The starting design was a 92-residue minibinder set against an archaeal protein containing a type I restriction enzyme R protein N-terminal domain. It laid its fifth helix between a helix and a set of strands on the target, with a loop near its own N-terminus alongside. All structures and outcomes here are a model's predictions, plausible but untested by experiment.

The target sequence, possibly just one domain of the protein: MKVTKEKQLYEVIKERLEEILKAKFNDFYLEITADTGFSNKLKSEIPRGREIIFNFLKKARPDITGFVKENSFSYFIVVEIKSSSIELDDIYQTKKYAQLLEAKYVLLISTNEIPEEIKRLDKAIYPYLLEGCYGYERIVLVHFDINKKRIC

The starting binder: MSSSSSFSSTVYNLDLSSMSDEKLSSVLRELKDLAEKTGDPEAVKAIEKIVEGSKTGREAFEKLKNDKEFQKFLEENSFEITFIIYLYYYSS

Structure prediction before any mutation:
């Protein structure tokens, strides 16, 4: 029951992201990677010589992983999804995935409101908590209201 | 807590001041399309009126931050709006 609800949440979010992506990109791909390994399609977009990252993503992966293609370049997408409030460790886990995959678009999505303490921490420390490393620009925190019937 | 409070809370960690007018105009077009798709004619009217009355995408966004119908639309569609803005934030 609980596993089925999480799978449904991932599928709903993936579909919403795809609808938005298709408005801007002709070539994109998203897959749910929470409980399964990376597909060959996704692996083929990692530059040769960087395959070592998969050794560190065997047991823990983003909930959704994908890419968009622009001008023959692949730009990775990392999405982490929480059914509870975002915690500090979730942000660092998301940063790890983003750095390993050199993701350009990095989302940390929660079905709960973004905690005010997280917003205050982000403003209070340097470098700012949500600023990206080289390889991605910024982690975007998003509240997903499961009670809204938008497009779904 | 008057002018930009609700907008900043909803689209929290993207700094629109760094986006070009062309990107902001593209975002506004996609937001209007979203409002049409979700059946929100008041948001469509607000976007159309303010965009028509503005010289640039930046001017339009500054006015929309204070528009009650847009604020409601933003709160109801925060996920989609945030991701749309994000896609243009770092696009080439």
């Amino acid at each position: 029951m609980k596993v089925t609800k999480e799978k449904q949440l991932y599928e709903v979010i993936k579909e919403r992201l795809e609808e938005i992506l298709k408005a801007k990109f002709n070539d994109f791909y998203l897959e749910i990677t929470a409980d399964t390994g990376f597909s060959n399609k996704l692996k083929s977009e990692i530059p040769r010589g960087r395959e070592i990252i998969f050794n560190f993503l065997k047991k823990a992966r983003p909930d959704i992983t994908g890419f968009v293609k622009e001008n023959s370049f692949s730009y990775f997408i990392v999405v982490e999804i929480k059914s509870s409030s975002i915690e500090l460790d979730d942000i660092y886990q998301t940063k790890k995935y983003a750095q390993l995959l050199e993701a350009k678009y990095v989302l940390l999505i929660s079905t709960n409101e973004i905690p005010e303490e997280i917003k205050r921490l982000d403003k209070a420390i340097y470098p700012y908590l949500l600023e990206g490393c080289y390889g991605y620009e910024r982690i975007v925190l998003v509240h997903f209201d499961i009670n809204k019937k938008r497009i779904c | 807590m008057s002018s930009s409070s609700s907008f900043s809370s909803t689209v929290y960690n993207l700094d629109l001041s760094s986006m070009s007018d062309e990107k902001l105009s593209s975002v506004l077009r996609e937001l209007k399309d979203l409002a049409e798709k979700t059946g929100d004619p008041e948001a469509v009217k607000a976007i159309e009126k303010i965009v028509e009355g503005s010289k640039t995408g930046r001017e339009a966004f500054e006015k929309l931050k204070n528009d009650k119908e847009f604020q409601k639309f933003l709160e109801e569609n925060s996920f989609e709006i945030t991701f749309i803005i994000y896609l243009y934030y770092y696009s080439s």

On the binder's fifth helix, Phe79, Phe83, Tyr86 and Leu87 met a largely hydrophobic surface, while Glu80 formed a salt bridge with the target's Arg16. Tyr12, Asn13 and Leu14 made the loop's contacts. Each mutant carried one swap in the binder and was compared with the working design, the best one so far.

The predicted effect of the first swap, Leu87→Trp, was much weaker binding. The leucine had rested against the target's Leu21, Lys24, Phe25 and Tyr105. With tryptophan, the model could not place the binder reliably, so there were no new contacts to interpret. The large, rigid indole may simply not have fitted.

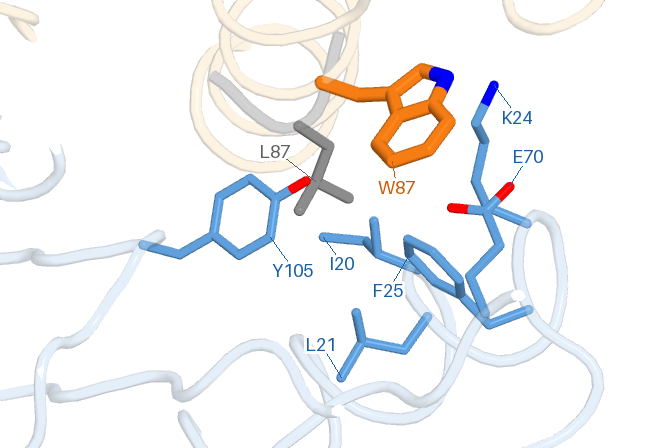
Leu87→Trp near the target's Leu21, Lys24, Phe25 and Tyr105, with the old side chain in gray, the new one in orange and target residues in blue. Here and below, any dashes link polar atoms that lie close in one sampled model; the text counts only contacts that most of the models share.

Bearing Phe79→His, the binder was predicted to hold the target far less strongly. Phe79 had sat among the target's Arg16, Leu17, Ile109, Val142 and Phe144, and this mutant had no trustworthy binding position either. Histidine's polar nitrogens need hydrogen-bond partners, which such oily surroundings probably could not supply.

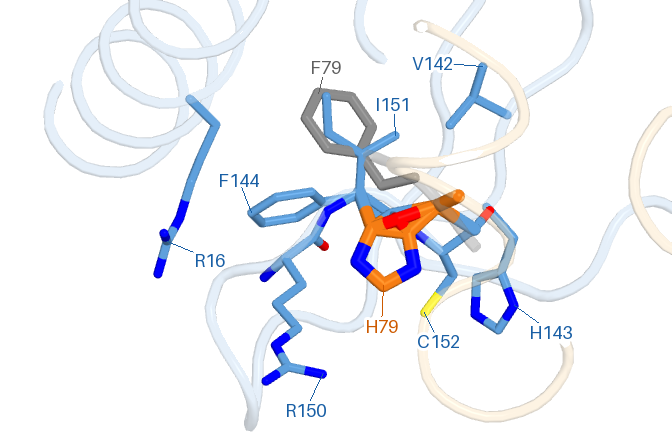
Phe79→His with the target's Arg16, Val142, His143 and Phe144.

As a result of Leu87→His, predicted affinity fell. The histidine kept touching the target's Lys24 and Phe25 and hydrogen-bonded to Tyr105, but no longer reached Leu21. Together with the tryptophan result, this suggested that the site preferred a compact aliphatic side chain to a ring, even one able to add a hydrogen bond.

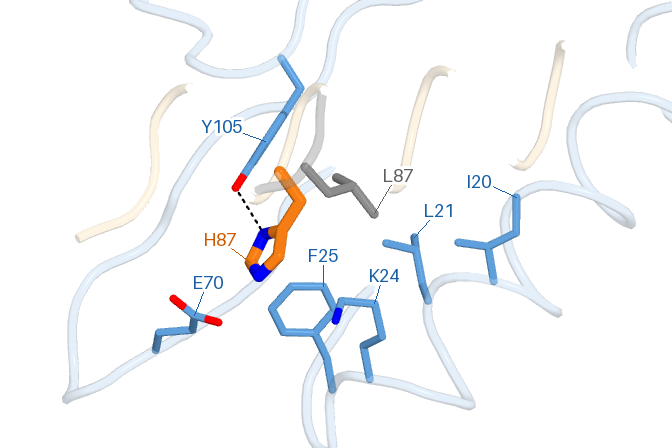
Leu87→His with the target's Leu21, Lys24, Phe25 and Tyr105.

Given Phe83→Tyr, the model expected sharply diminished binding. Phe83 had nestled among the target's Leu17, Ile20, Leu21 and Leu107, all pure hydrocarbon side chains. The mutant's placement was too uncertain to analyze, but the added hydroxyl plausibly had neither room nor a partner there.

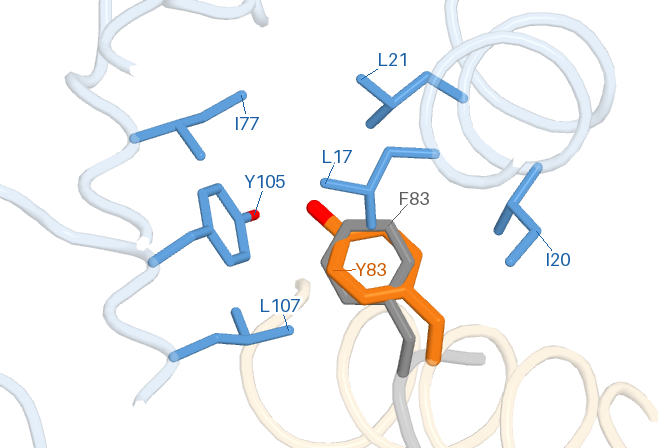
Phe83→Tyr with the target's Leu17, Ile20, Leu21 and Leu107.

The Tyr86→Trp mutant was computed to perform worse than the working design. Both rings lay against the target's Tyr105, Val106, Leu107 and Val140, but only tyrosine hydrogen-bonded to the backbone of Val106 and Arg138. The binder's Asn13 also lost its bond to Arg138. Here a hydroxyl had partners, and extra ring surface apparently could not replace it.

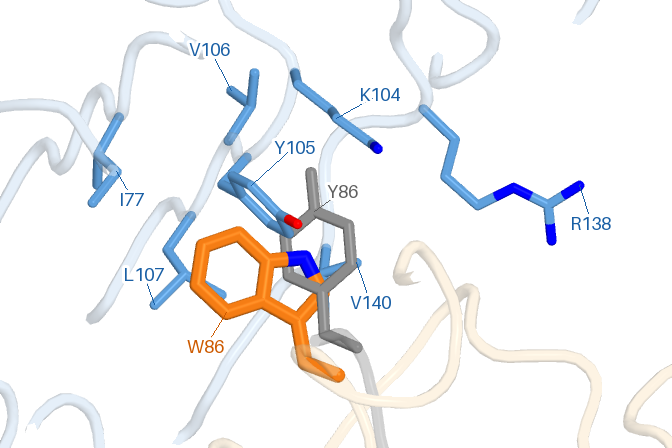
Tyr86→Trp with the target's Tyr105, Val106, Leu107, Arg138 and Val140.

The predicted effect of Tyr90→Met was stronger binding. Near the end of the fifth helix, the tyrosine had leaned on the target's Glu137 and Arg138. Methionine settled against Lys104 and Tyr105 instead, keeping the backbone hydrogen bond to Lys104, while the binder's Tyr89 took up contact with Arg138. A flexible, nonpolar chain may have let this end of the helix touch both patches. This mutant became the working design.

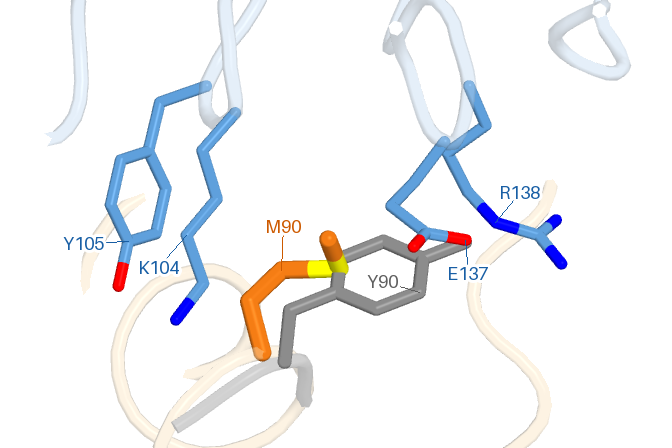
Tyr90→Met with the target's Lys104, Tyr105, Glu137 and Arg138.

With Ser91→Phe added, the binder was expected to bind much less strongly. The serine, just past the helix, had only grazed the target's Lys24 and Tyr105, whereas the phenylalanine lay against Glu70. A bulky hydrophobic ring is a poor match for a carboxylate, though that contact alone hardly explained so large a drop.

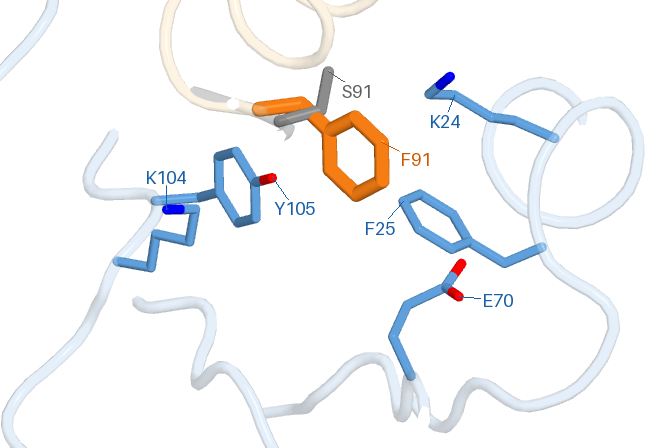
Ser91→Phe with the target's Lys24, Glu70 and Tyr105.

Phe79→Ile brought a large gain in predicted affinity. In the working design, Phe79 had touched the target's Ile13, Leu17, Ile109, Val142 and Phe144. Isoleucine traded Val142 for Arg16 and kept the rest. Elsewhere, the backbones of the binder's Ser8 and Thr10 gained hydrogen bonds to the target's Lys119 and His143, while a few contacts farther along the fifth helix fell away, including Leu87's with Leu21.

Unlike histidine, isoleucine kept the position nonpolar, and its smaller, branched shape may have seated the helix better. The Thr10 bond was unlikely to be the whole explanation, since it had also appeared in mutants that fared worse. Ile79 joined Met90 in the working design.

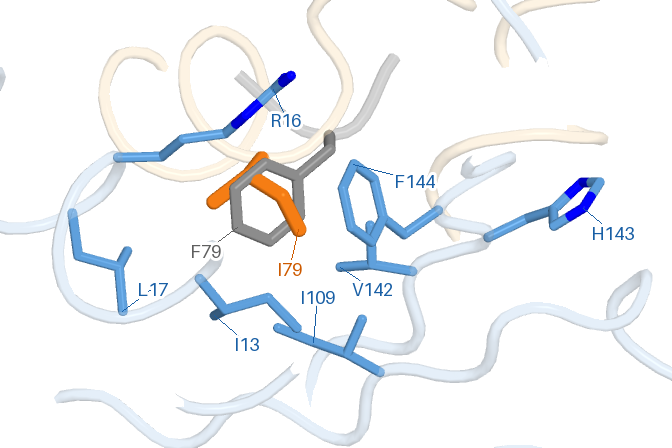
Phe79→Ile with the target's Ile13, Arg16, Leu17, Ile109, Val142 and Phe144.

Given Ile79→Val, the model expected essentially unaltered binding. The shorter side chain let go of the target's Ile13 and Arg16 but held on to Leu17, Ile109 and Phe144. A small, branched hydrophobe in that core therefore seemed to be what mattered. With nothing gained, Ile79 stayed.

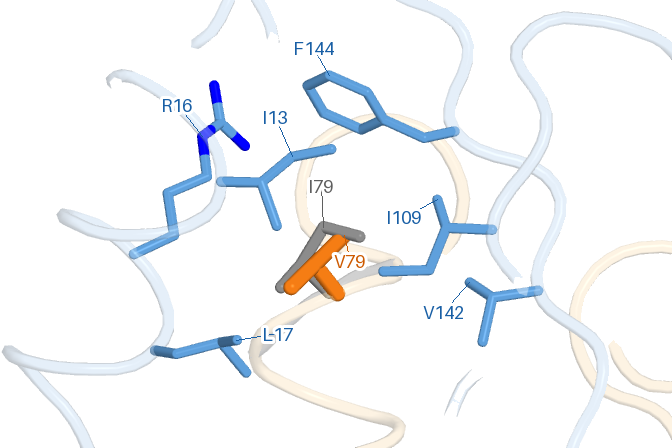
Ile79→Val with the target's Ile13, Arg16, Leu17, Ile109 and Phe144.

The Val11→Asn mutant performed on a par with the working design in the prediction. Both residues merely brushed the target around Ile114 and Leu141, which probably explained why this loop position tolerated a polar side chain. Val11 was retained.

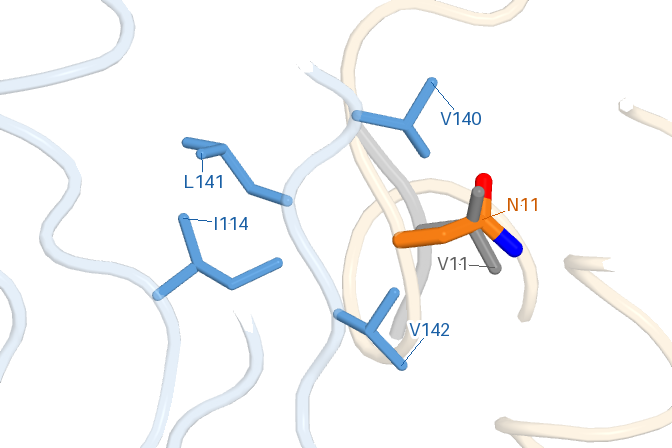
Val11→Asn with the target's Ile114, Val140, Leu141 and Val142.

The computed effect of Leu14→Arg was weaker binding. Leucine had covered the target's Val140, while arginine went to Tyr128 and Asp122, forming a salt bridge with the latter. The binder's neighboring Asn13 lost its hydrogen bonds to the target's Leu130 and Arg138. The new charge pair apparently did not repay the lost hydrophobic contact and the rearranged loop.

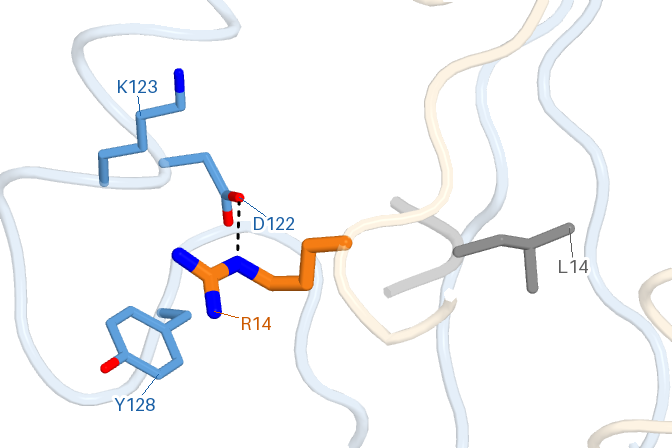
Leu14→Arg with the target's Asp122, Lys123 and Tyr128, the old binder overlaid on the new pose.

Carrying Tyr88→Phe, the binder was predicted to bind about as strongly as before. The tyrosine on the fifth helix had hydrogen-bonded to the target's Lys24, and phenylalanine simply rested against that lysine. Water competes well for a lysine's charged tip, so the bond may have been worth little. Tyr88 remained.

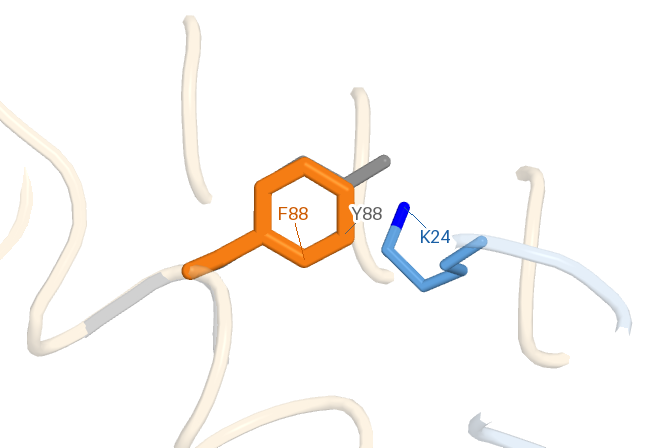
Tyr88→Phe with the target's Lys24.

As a result of Tyr12→Gly, computed affinity declined. The tyrosine had lain against the target's Lys119, Asp122, Leu130 and Leu141, hydrogen-bonding to Asp122 and pairing backbone to backbone with Leu141. Glycine kept only a faint contact with Leu141, and the binder's Ser8 and Thr10 lost their backbone bonds too. The ring seemed to anchor this whole stretch, which glycine's flexibility may have loosened further.

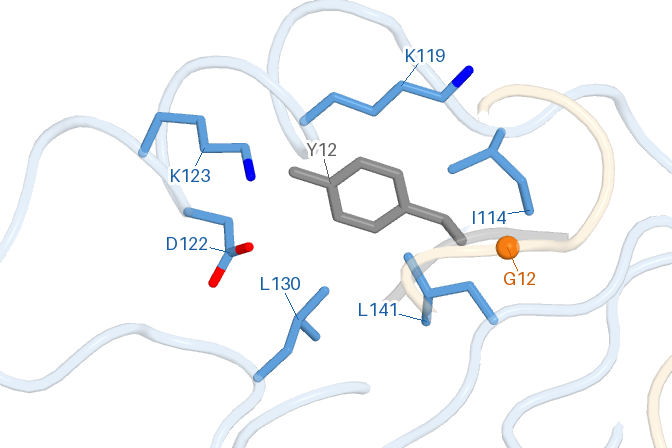
Tyr12→Gly with the target's Lys119, Asp122, Leu130 and Leu141.

For Thr82→Ala, the model expected no real change in binding. Both residues touched the target's Val142 from the fifth helix, so a methyl group appeared to be enough there. The working design kept its threonine.

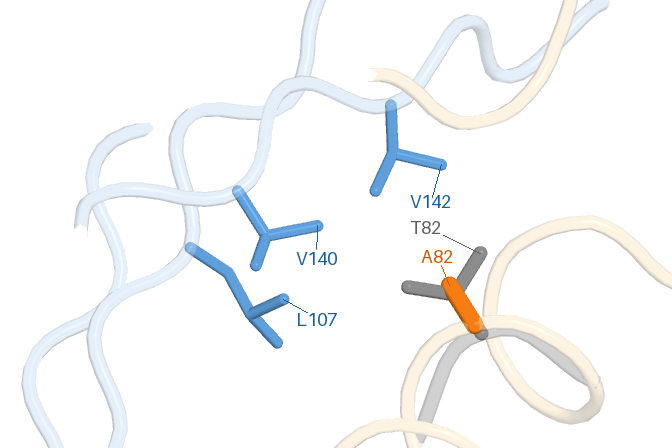
Thr82→Ala with the target's Leu107, Val140 and Val142.

The Ser78→Thr mutant was modelled as performing level with the working design. The serine, also on the fifth helix, had hydrogen-bonded to the backbone of the target's His143, whereas threonine only skimmed Val142, His143 and Phe144. That bond seemed dispensable, though the swap offered no advantage and was not kept.

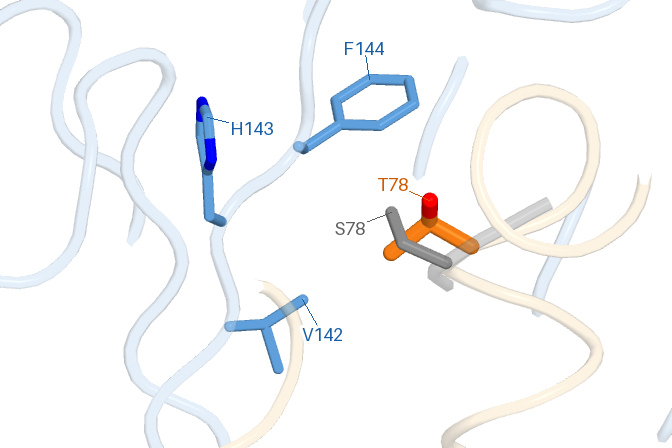
Ser78→Thr with the target's Val142, His143 and Phe144.

Ile84→Leu was predicted to make binding neither stronger nor weaker. Either isomer reached from the fifth helix to the target's Ile20, suggesting that the exact branching mattered little. Ile84 stayed in place.

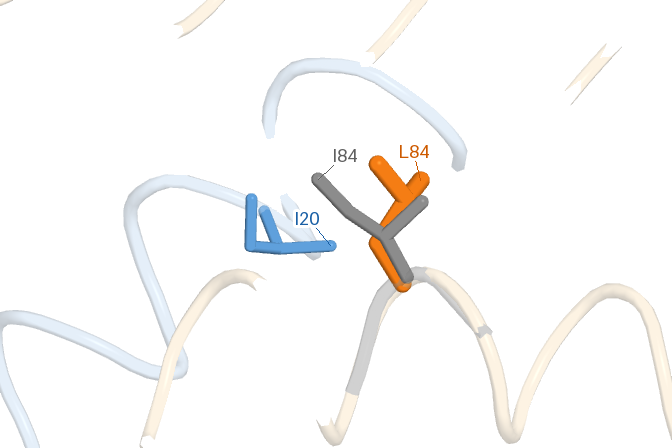
Ile84→Leu with the target's Ile20.

The best design overall combined Tyr90→Met and Phe79→Ile. The model was confident in its interface and predicted it to bind far better than the starting design.

The final binder: MSSSSSFSSTVYNLDLSSMSDEKLSSVLRELKDLAEKTGDPEAVKAIEKIVEGSKTGREAFEKLKNDKEFQKFLEENSIEITFIIYLYYMSS

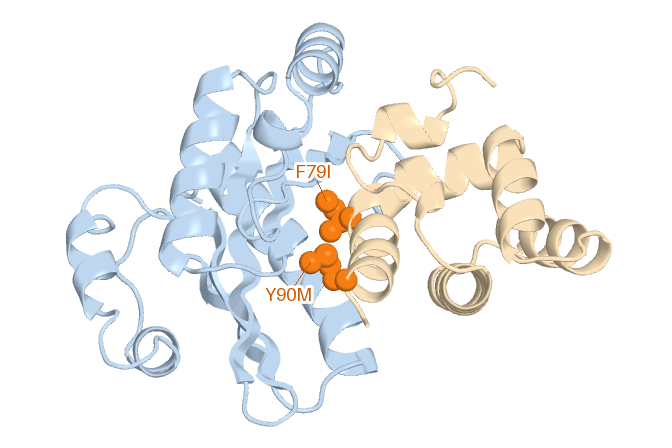
The whole final complex, with the target in pale blue, the binder in pale orange and the changed side chains, Ile79 and Met90, as orange spheres.

For this target, the predictions favored a helix with well-fitted nonpolar side chains: isoleucine or valine at binder position 79, phenylalanine at 83, leucine at 87 and flexible methionine at 90. They also favored tyrosine at 86, where it could bond to the target's backbone, and a loop held by an aromatic Tyr12 and a hydrophobic Leu14. Binder positions 11, 78, 82, 84 and 88 each tolerated the modest change tried.

The model disfavored polar groups in the oily sites at 79 and 83, rings at 87, bulk at 91, and stripping Tyr12 of its side chain. Nor did it reward giving up hydrophobic contact for a new hydrogen bond or salt bridge.